# A minibinder against a bacterial YwqK family antitoxin

An exposed tryptophan on a strand of the target, a bacterial YwqK family antitoxin, marked the site addressed by a 68-residue helical minibinder. All structures and binding outcomes described here were computed, and none was measured in an experiment.

Target sequence: MSGCAVRTVNDGALSAHAPGAADAPLTEVAWSEERYAGGLLKRAGWLVCGKAHGLWRAWDGYGRLASEESFDHGLLHGECRFFHLTERLQWEQKHARPTKAASSGASPAGPIRSIRRYRNNLLDGDYKEYSSKGTLTLSTQYDKGLESGTHIEWYSDGTLKAVYQVRQGARHGSCIHWHKNGSVSIIADYGHGRPIDPVRFFNEDGTLLWQSDK

Starting binder: DEELEELYEAIRELIEEIAKYDPKPGRTFIKFFRYLIKLSDDDDDDDDDIIVELEIFIDYLRSRLEKR

Predicted complex (target, then binder):
Amino acid sequence: MSGCAVRTVNDGALSAHAPGAADAPLTEVAWSEERYAGGLLKRAGWLVCGKAHGLWRAWDGYGRLASEESFDHGLLHGECRFFHLTERLQWEQKHARPTKAASSGASPAGPIRSIRRYRNNLLDGDYKEYSSKGTLTLSTQYDKGLESGTHIEWYSDGTLKAVYQVRQGARHGSCIHWHKNGSVSIIADYGHGRPIDPVRFFNEDGTLLWQSDK
Amino acid sequence: DEELEELYEAIRELIEEIAKYDPKPGRTFIKFFRYLIKLSDDDDDDDDDIIVELEIFIDYLRSRLEKR
């Protein structure tokens, strides 16, 4: 990476600014921190030529780790993780002892809420969501920012909620949804984002509620 | 809920448009729609899936209009 510079100040470790934003670009690697008004960390990570690079962490106003995002020259690129905040609050209440890391945002992360893959700021690859108890609740895939592949959702108890196919952001192929009790709620089929007759809806007891004509 | 109201309004408009050229099926659409609304209004309903039923019903109604 030619043309970057390291901008050094008297307190450069505390600088939250990308030096290249205001100056001519030079070769540089700098640690960046942004803080809430109360002094807790809000965002932190490395800058290369004034652009986010590598792992960046973000915290909420209570010092809880909210996200870990991967950057390549200022663009989201690679795996990004997002965390539930509620479960960590319960953990902190149970283990209510001050630590030296609390003001730095070094508290243990809460349970994973979402894992996403990006390529140059676009969702690209696996996309997953989890409940605060660690149950996988959504799994799908993206191709250059558009949902594509098998979309699966689960209820919090781990039973299936939805399975359907997606192509270029639109439903395509089979589409099945279930009630919480495990019985089928919807059976449909899609072509080019349009439902193909018949579309069938079912009650929780398994009886047909409504069906379109063929 | 703002999302729910948008879906209800979309369904009402679609049923109305279908009825202009084919009035025969409108009663079954209205009966089903009223049932879905009733499910969303019940306090004992433990299921938030009504949104997905409404969305798939909208998809069907739009497809029906395109075929007229």

That tryptophan, W210, initially met binder residues F29 and F32 from helix 2 and F57 and Y60 from helix 3. Helix 3 also lay across the target's H177, I186 and F201, and reached Y190, R194, P195 and D197 in a target loop. Below, residues numbered up to 68 belong to the binder and higher numbers to the target. Each round changed the running best and was compared with it, and changes were carried forward only where stated.

## Helix 3 and the target's strands

In round 1, V52Q+F57Q ranked far lower than the starting design. V52 had rested against the target's H177 and F57 against W210, but the variant could not be placed reliably on the target. Replacing both nonpolar side chains with amides probably removed useful packing, although their separate effects were unresolved.

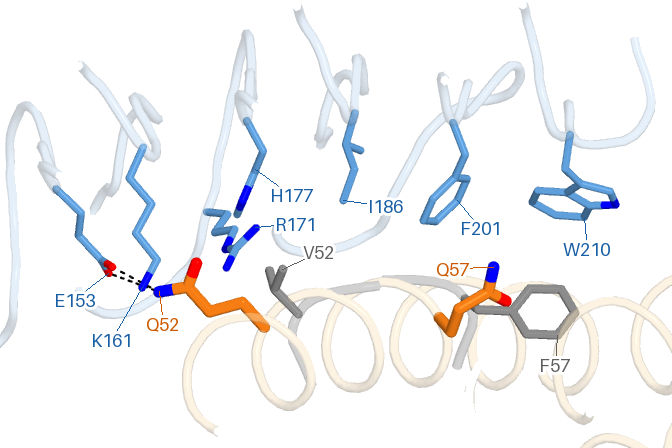
V52Q+F57Q near target residues H177, I186, F201 and W210, with old side chains in gray, new ones in orange and the target's residues in blue. Each close-up shows one of several predicted models, with close polar atoms joined by dashes; a bond that most other predictions lack is treated as absent in the text.

Round 2 introduced D41E+E53Q, which gave a better predicted binder and became the running best. Position 41 had no stable target contact in either form. Q53 kept the glutamate's packing against I186 and F201 and added hydrogen bonds to S185 and the F202 backbone. A neutral amide can donate hydrogen bonds and is easier to bury than a carboxylate, which plausibly explained the gain, though E53Q was not tested alone.

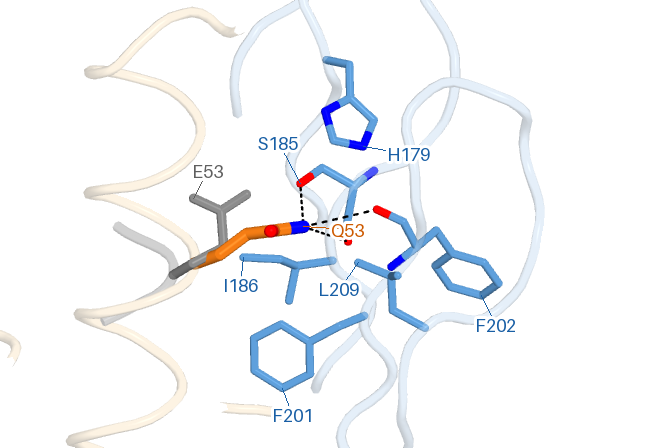
E53Q with target residues S185, I186, F201 and F202.

T28W+Y35F+V52Y ranked lower in round 3. T28 had grazed W210, whereas W28 made no lasting contact, and binder F29 also left W210. F35 lay against F201 and L209 but lacked the hydroxyl that had bonded to N203. Y52 retained H177 and added a hydrogen bond to E153, apparently too little to offset the losses.

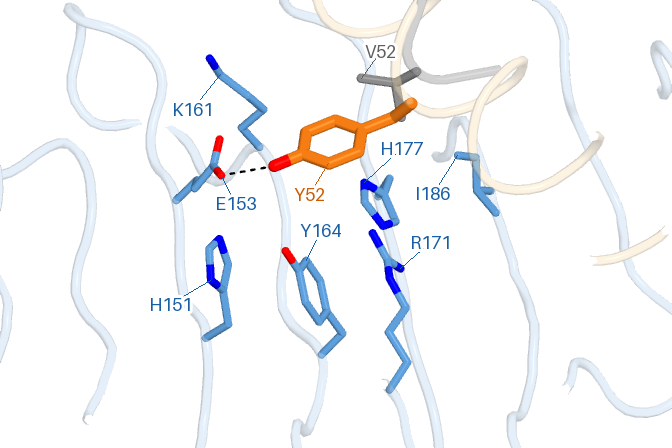
V52Y among target residues E153, K161, H177 and I186.

With I56Y in round 4, predicted affinity was essentially unchanged, and isoleucine was retained. I56 had touched I186 and F201. The tyrosine also reached C175, A188 and Y190 and hydrogen-bonded to R171 and H177. Elsewhere, packing of F29 on W210, D59 on P195 and E66 on R194 disappeared. The broader local contact brought no net benefit.

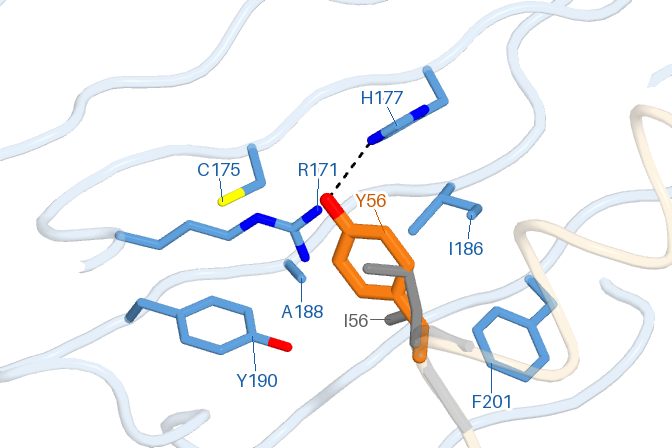
I56Y with target residues R171, H177, I186, Y190 and F201.

Round 5 tested I56W, which was predicted to weaken binding. The indole covered much the same surface as the tyrosine and hydrogen-bonded to H177. Binder Y60 gained contacts with D197 and V199, but D59 lost both Y190 and P195. The bulkier ring may have disturbed the neighbouring turn of helix 3.

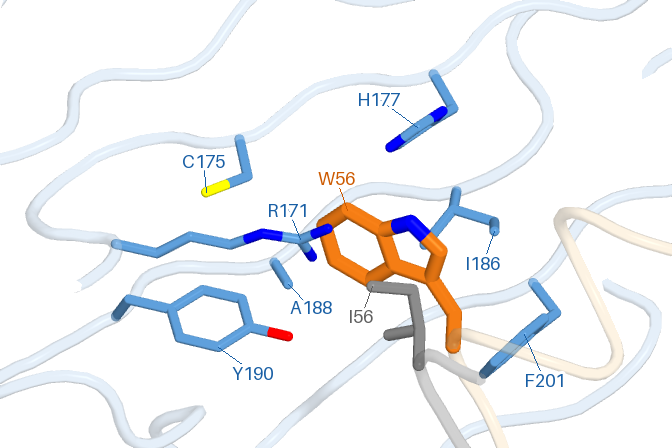
I56W with target residues R171, H177, I186, Y190 and F201.

## The surroundings of W210

In round 6, T28D was predicted to strengthen binding, and it joined the running best. Where threonine had only brushed W210, aspartate packed against it and formed a hydrogen bond. A short carboxylate is well suited to accept a bond from an indole NH, so the gain probably came from satisfying the polar edge of a side chain otherwise surrounded by aromatic rings.

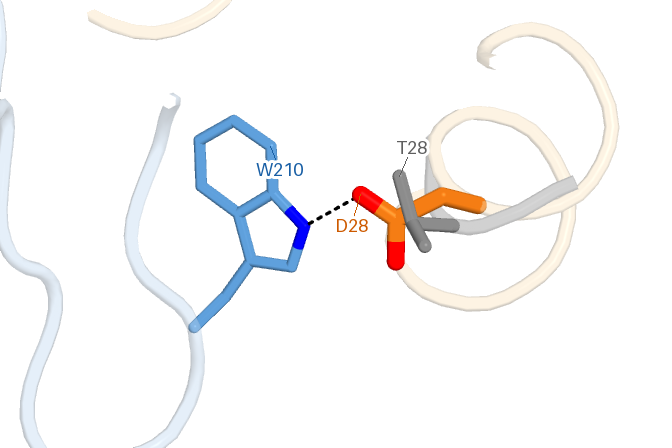
T28D beside the target's W210.

F57L+L61I, in round 7, made a much poorer predicted binder. L57 still touched W210, and position 61 stayed off the target before and after. Binder Y60 picked up P195 and D197, while D28 lost both its packing and its hydrogen bond to W210. The smaller side chain at 57 may have supported that arrangement less well, and the β-branched isoleucine may have suited the helix poorly.

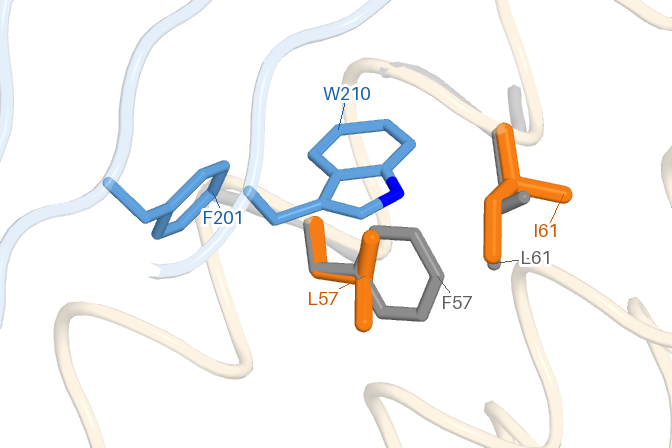
F57L+L61I, shown with target residues F201 and W210.

Predicted affinity decreased sharply with F32M+Y60H in round 8. F32 had bridged the target's F201, L209 and W210, and Y60 had lain against W210 and S212. No dependable bound arrangement emerged for the variant. A flexible methionine and a smaller, more polar ring presumably covered this patch less well, but neither could be blamed individually.

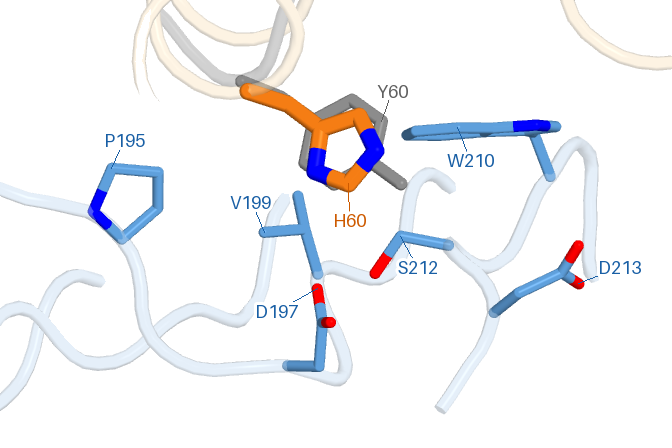
Y60H near target residues V199, W210 and S212.

## The flanking loops and the aromatic centre

Round 9 combined D45Y+S63F and ranked far lower. Binder loop position 45, previously without a stable partner, gained a hydrogen bond to H179, and F63 touched P195 as the serine had. However, D28 no longer packed against W210, and Q53 lost its bond to the F202 backbone. Added bulk at the edges may have shifted the binder away from these central contacts.

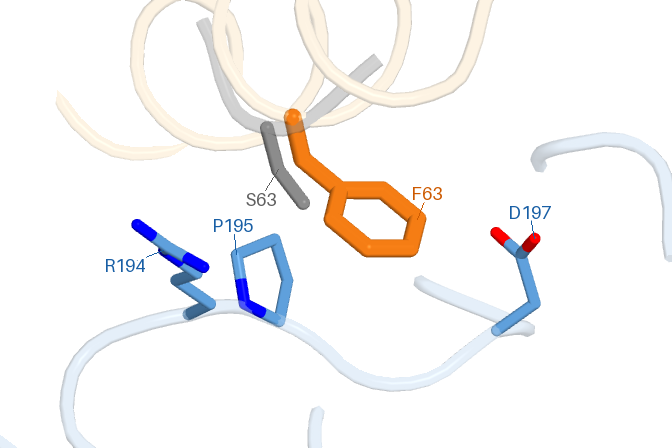
S63F beside target residues R194, P195 and D197.

F57L alone decreased predicted affinity in round 10. The leucine contacted F201 instead of W210, and D28 again lost its hold on the tryptophan. Both leucine variants shared that loss, suggesting that the F57 ring helped position W210 against the binder. The steeper decline in round 7 implied a further cost from L61I in that combination.

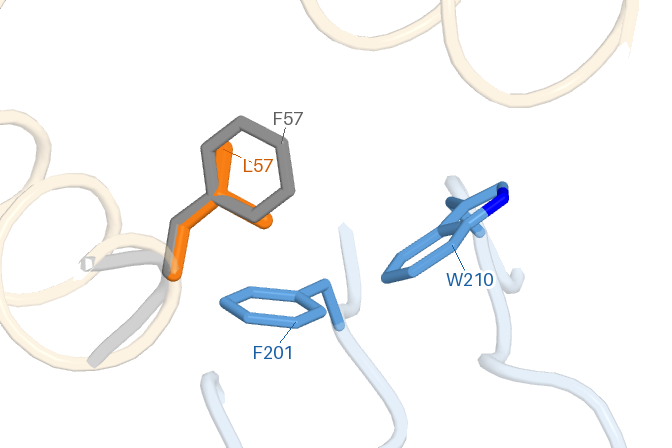
F57L with target residues F201 and W210.

In round 11, Y35W+L39Y+V52L produced a much poorer predicted binder. W35 kept L209 and added packing against N203, Y39 traded a marginal L209 contact for hydrogen bonds to H179 and E204, and L52 reached K161 as well as H177. Meanwhile, D28 disengaged from W210 and Q53 lost its bond to S185. The enlarged side chains appeared to gain peripheral contacts at the expense of central ones.

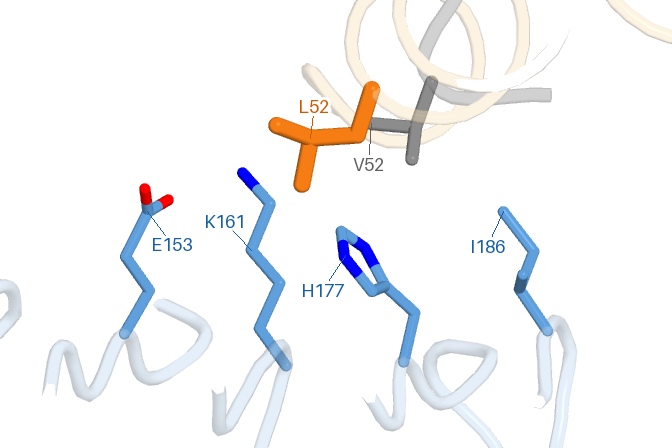
V52L among target residues E153, K161, H177 and I186.

V52L+F57S ranked far lower in round 12. The original side chains had touched H177 and W210, respectively, and the variant had no trustworthy binding geometry from which to read new contacts. Serine could replace little of the phenyl ring's surface, a likely cause given round 10, although V52L may also have contributed.

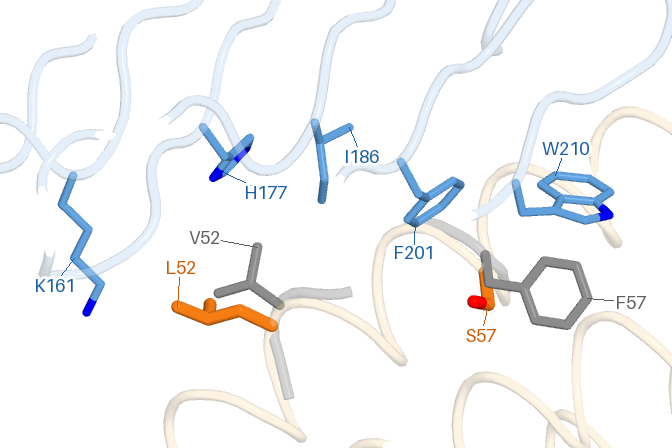
V52L+F57S laid onto the earlier design's pose, near target residues H177, F201 and W210.

Round 13 paired Y60W+S63L, which was predicted to weaken binding greatly. Y60 had met W210 and S212, and S63 had sat against P195. Here too, the binder's position on the target was uncertain. Enlarging side chains on successive helical turns may have crowded the target's P195 loop, but no reliable contacts were available to confirm this.

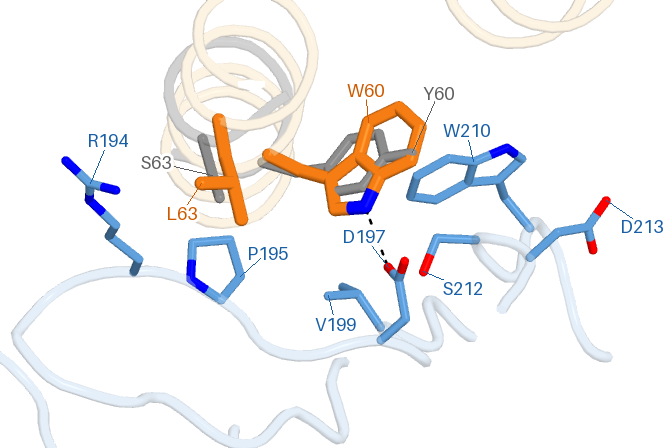
Y60W+S63L near target residues P195, D197, W210 and S212.

## The hydrophobic patch around F201

For F32W+I56F in round 14, predicted affinity fell steeply. W32 kept F201 and L209 but lost W210. F56 extended beyond I186 and F201 to A188, Y190, P195 and V199, while Q53 lost F201 and its bonds to S185 and the F202 backbone. Tyrosine had been tolerated at 56, so an aromatic ring there was not a sufficient explanation. The larger side chains may together have displaced Q53.

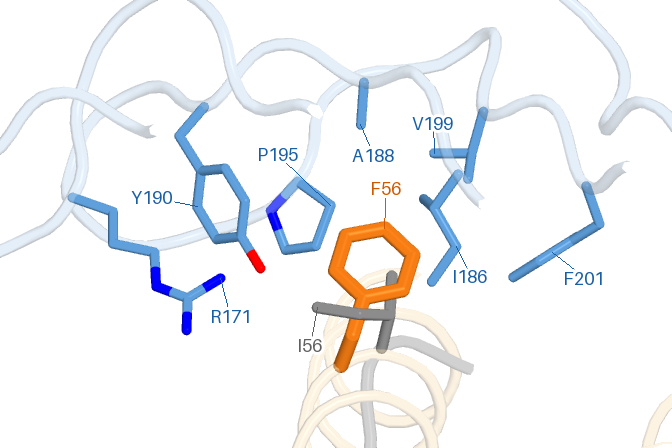
I56F with target residues I186, Y190, P195, V199 and F201.

D46W+Y60A, tested in round 15, ranked far lower. In the binder's loop, D46 had formed a salt bridge with K180, whereas W46 only skimmed H179. A60 touched V199 and W210 but no longer reached S212. D49 exchanged its H179 hydrogen bond for a salt bridge with K161, and the bond from D28 to W210 disappeared. Losing either the loop charge or the tyrosine ring could have been costly.

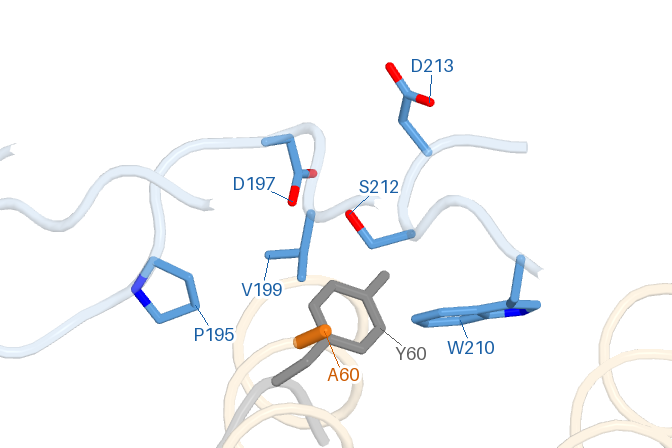
Y60A near target residues V199, W210 and S212.

In round 16, F32R gave a much poorer predicted binder. Arginine retained contact with W210 but gave up F201 and L209, and D28 stopped packing against W210. New contacts from V52, Q53 and F57 did not compensate. This single change suggested that a flexible, charged side chain was a poor substitute for a phenyl ring on this nonpolar surface.

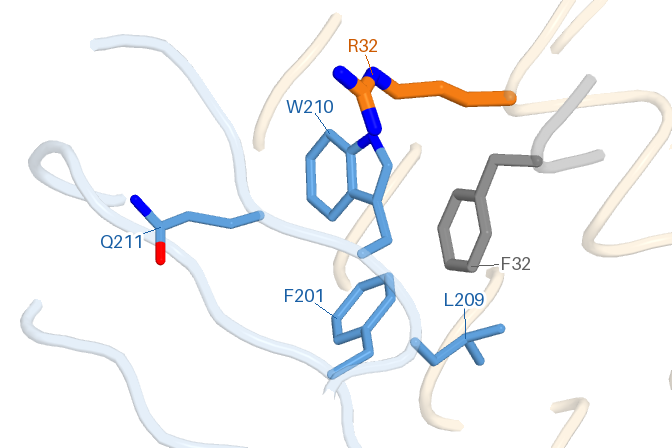
F32R with target residues F201, L209 and W210.

## The periphery and the groove beside H177

Round 17 brought L39I+I50S+R68Q, which increased predicted affinity and was adopted into the running best. L39 had made only glancing contact with L209, and none of the new side chains engaged the target consistently. The contacts therefore did not explain the improvement, and no individual change could be credited.

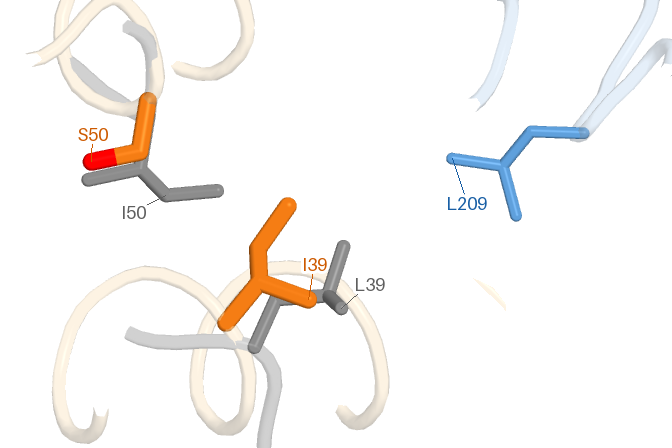
L39I+I50S, shown with the target's L209.

Round 18 placed I56Y on this updated design, and it ranked about level, so I56 stayed. The tyrosine again added hydrogen bonds to R171 and H177 and spread from I186 and F201 onto C175, A188 and Y190. No losses appeared elsewhere this time, so those of round 4 could not fully explain the lack of gain. The cost of burying polar groups may have cancelled the benefit.

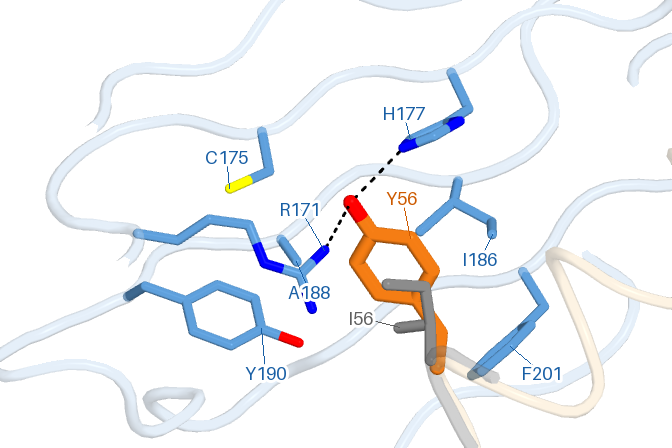
I56Y with target residues R171, C175, H177, A188 and Y190.

## The resulting interface

The best design overall came from round 17 and carried T28D+L39I+D41E+I50S+E53Q+R68Q. It ranked far higher than the start, and its interface was modelled with confidence.

Final binder: DEELEELYEAIRELIEEIAKYDPKPGRDFIKFFRYLIKISEDDDDDDDDSIVQLEIFIDYLRSRLEKQ

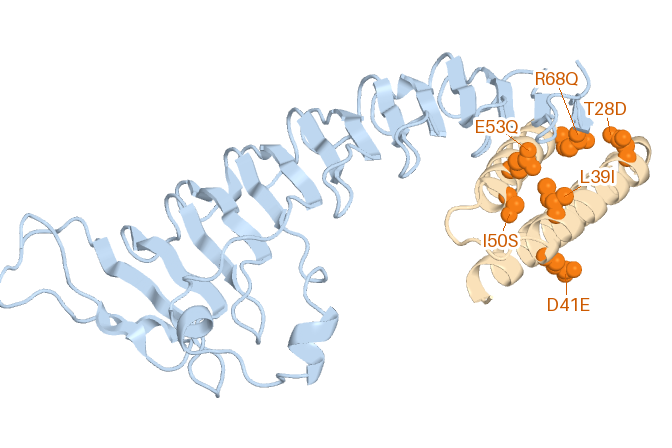
The whole final complex, with the target in pale blue, the binder in pale orange and side chains that differ from the start as orange spheres.

The predictions favored a binder that enclosed the target's W210 with F29, F32, F57 and Y60 and offered it a short hydrogen-bond acceptor, D28. Single changes supported phenylalanine at 32 and 57 and aspartate at 28, while the case for Y60 rested on combined changes. Over I186 and F201, the favored design used a neutral amide at 53, bonded to S185 and the F202 backbone, and a compact isoleucine at 56, where tyrosine was an equal alternative.

At the edges, it kept a small V52 against H177 and a small S63 against P195, although neither position was varied alone. Binder residues Y35, D49 and D59 hydrogen-bonded to the target's N203, H179 and Y190, and E66 and K67 formed salt bridges with R194 and D197.

The predictions disfavored arginine at 32, loss of the ring at 57, tryptophan at 56, and combinations of bulkier side chains that pulled D28 or Q53 from their partners. Preserving the fit around W210 and F201 generally served predicted binding better than adding contacts.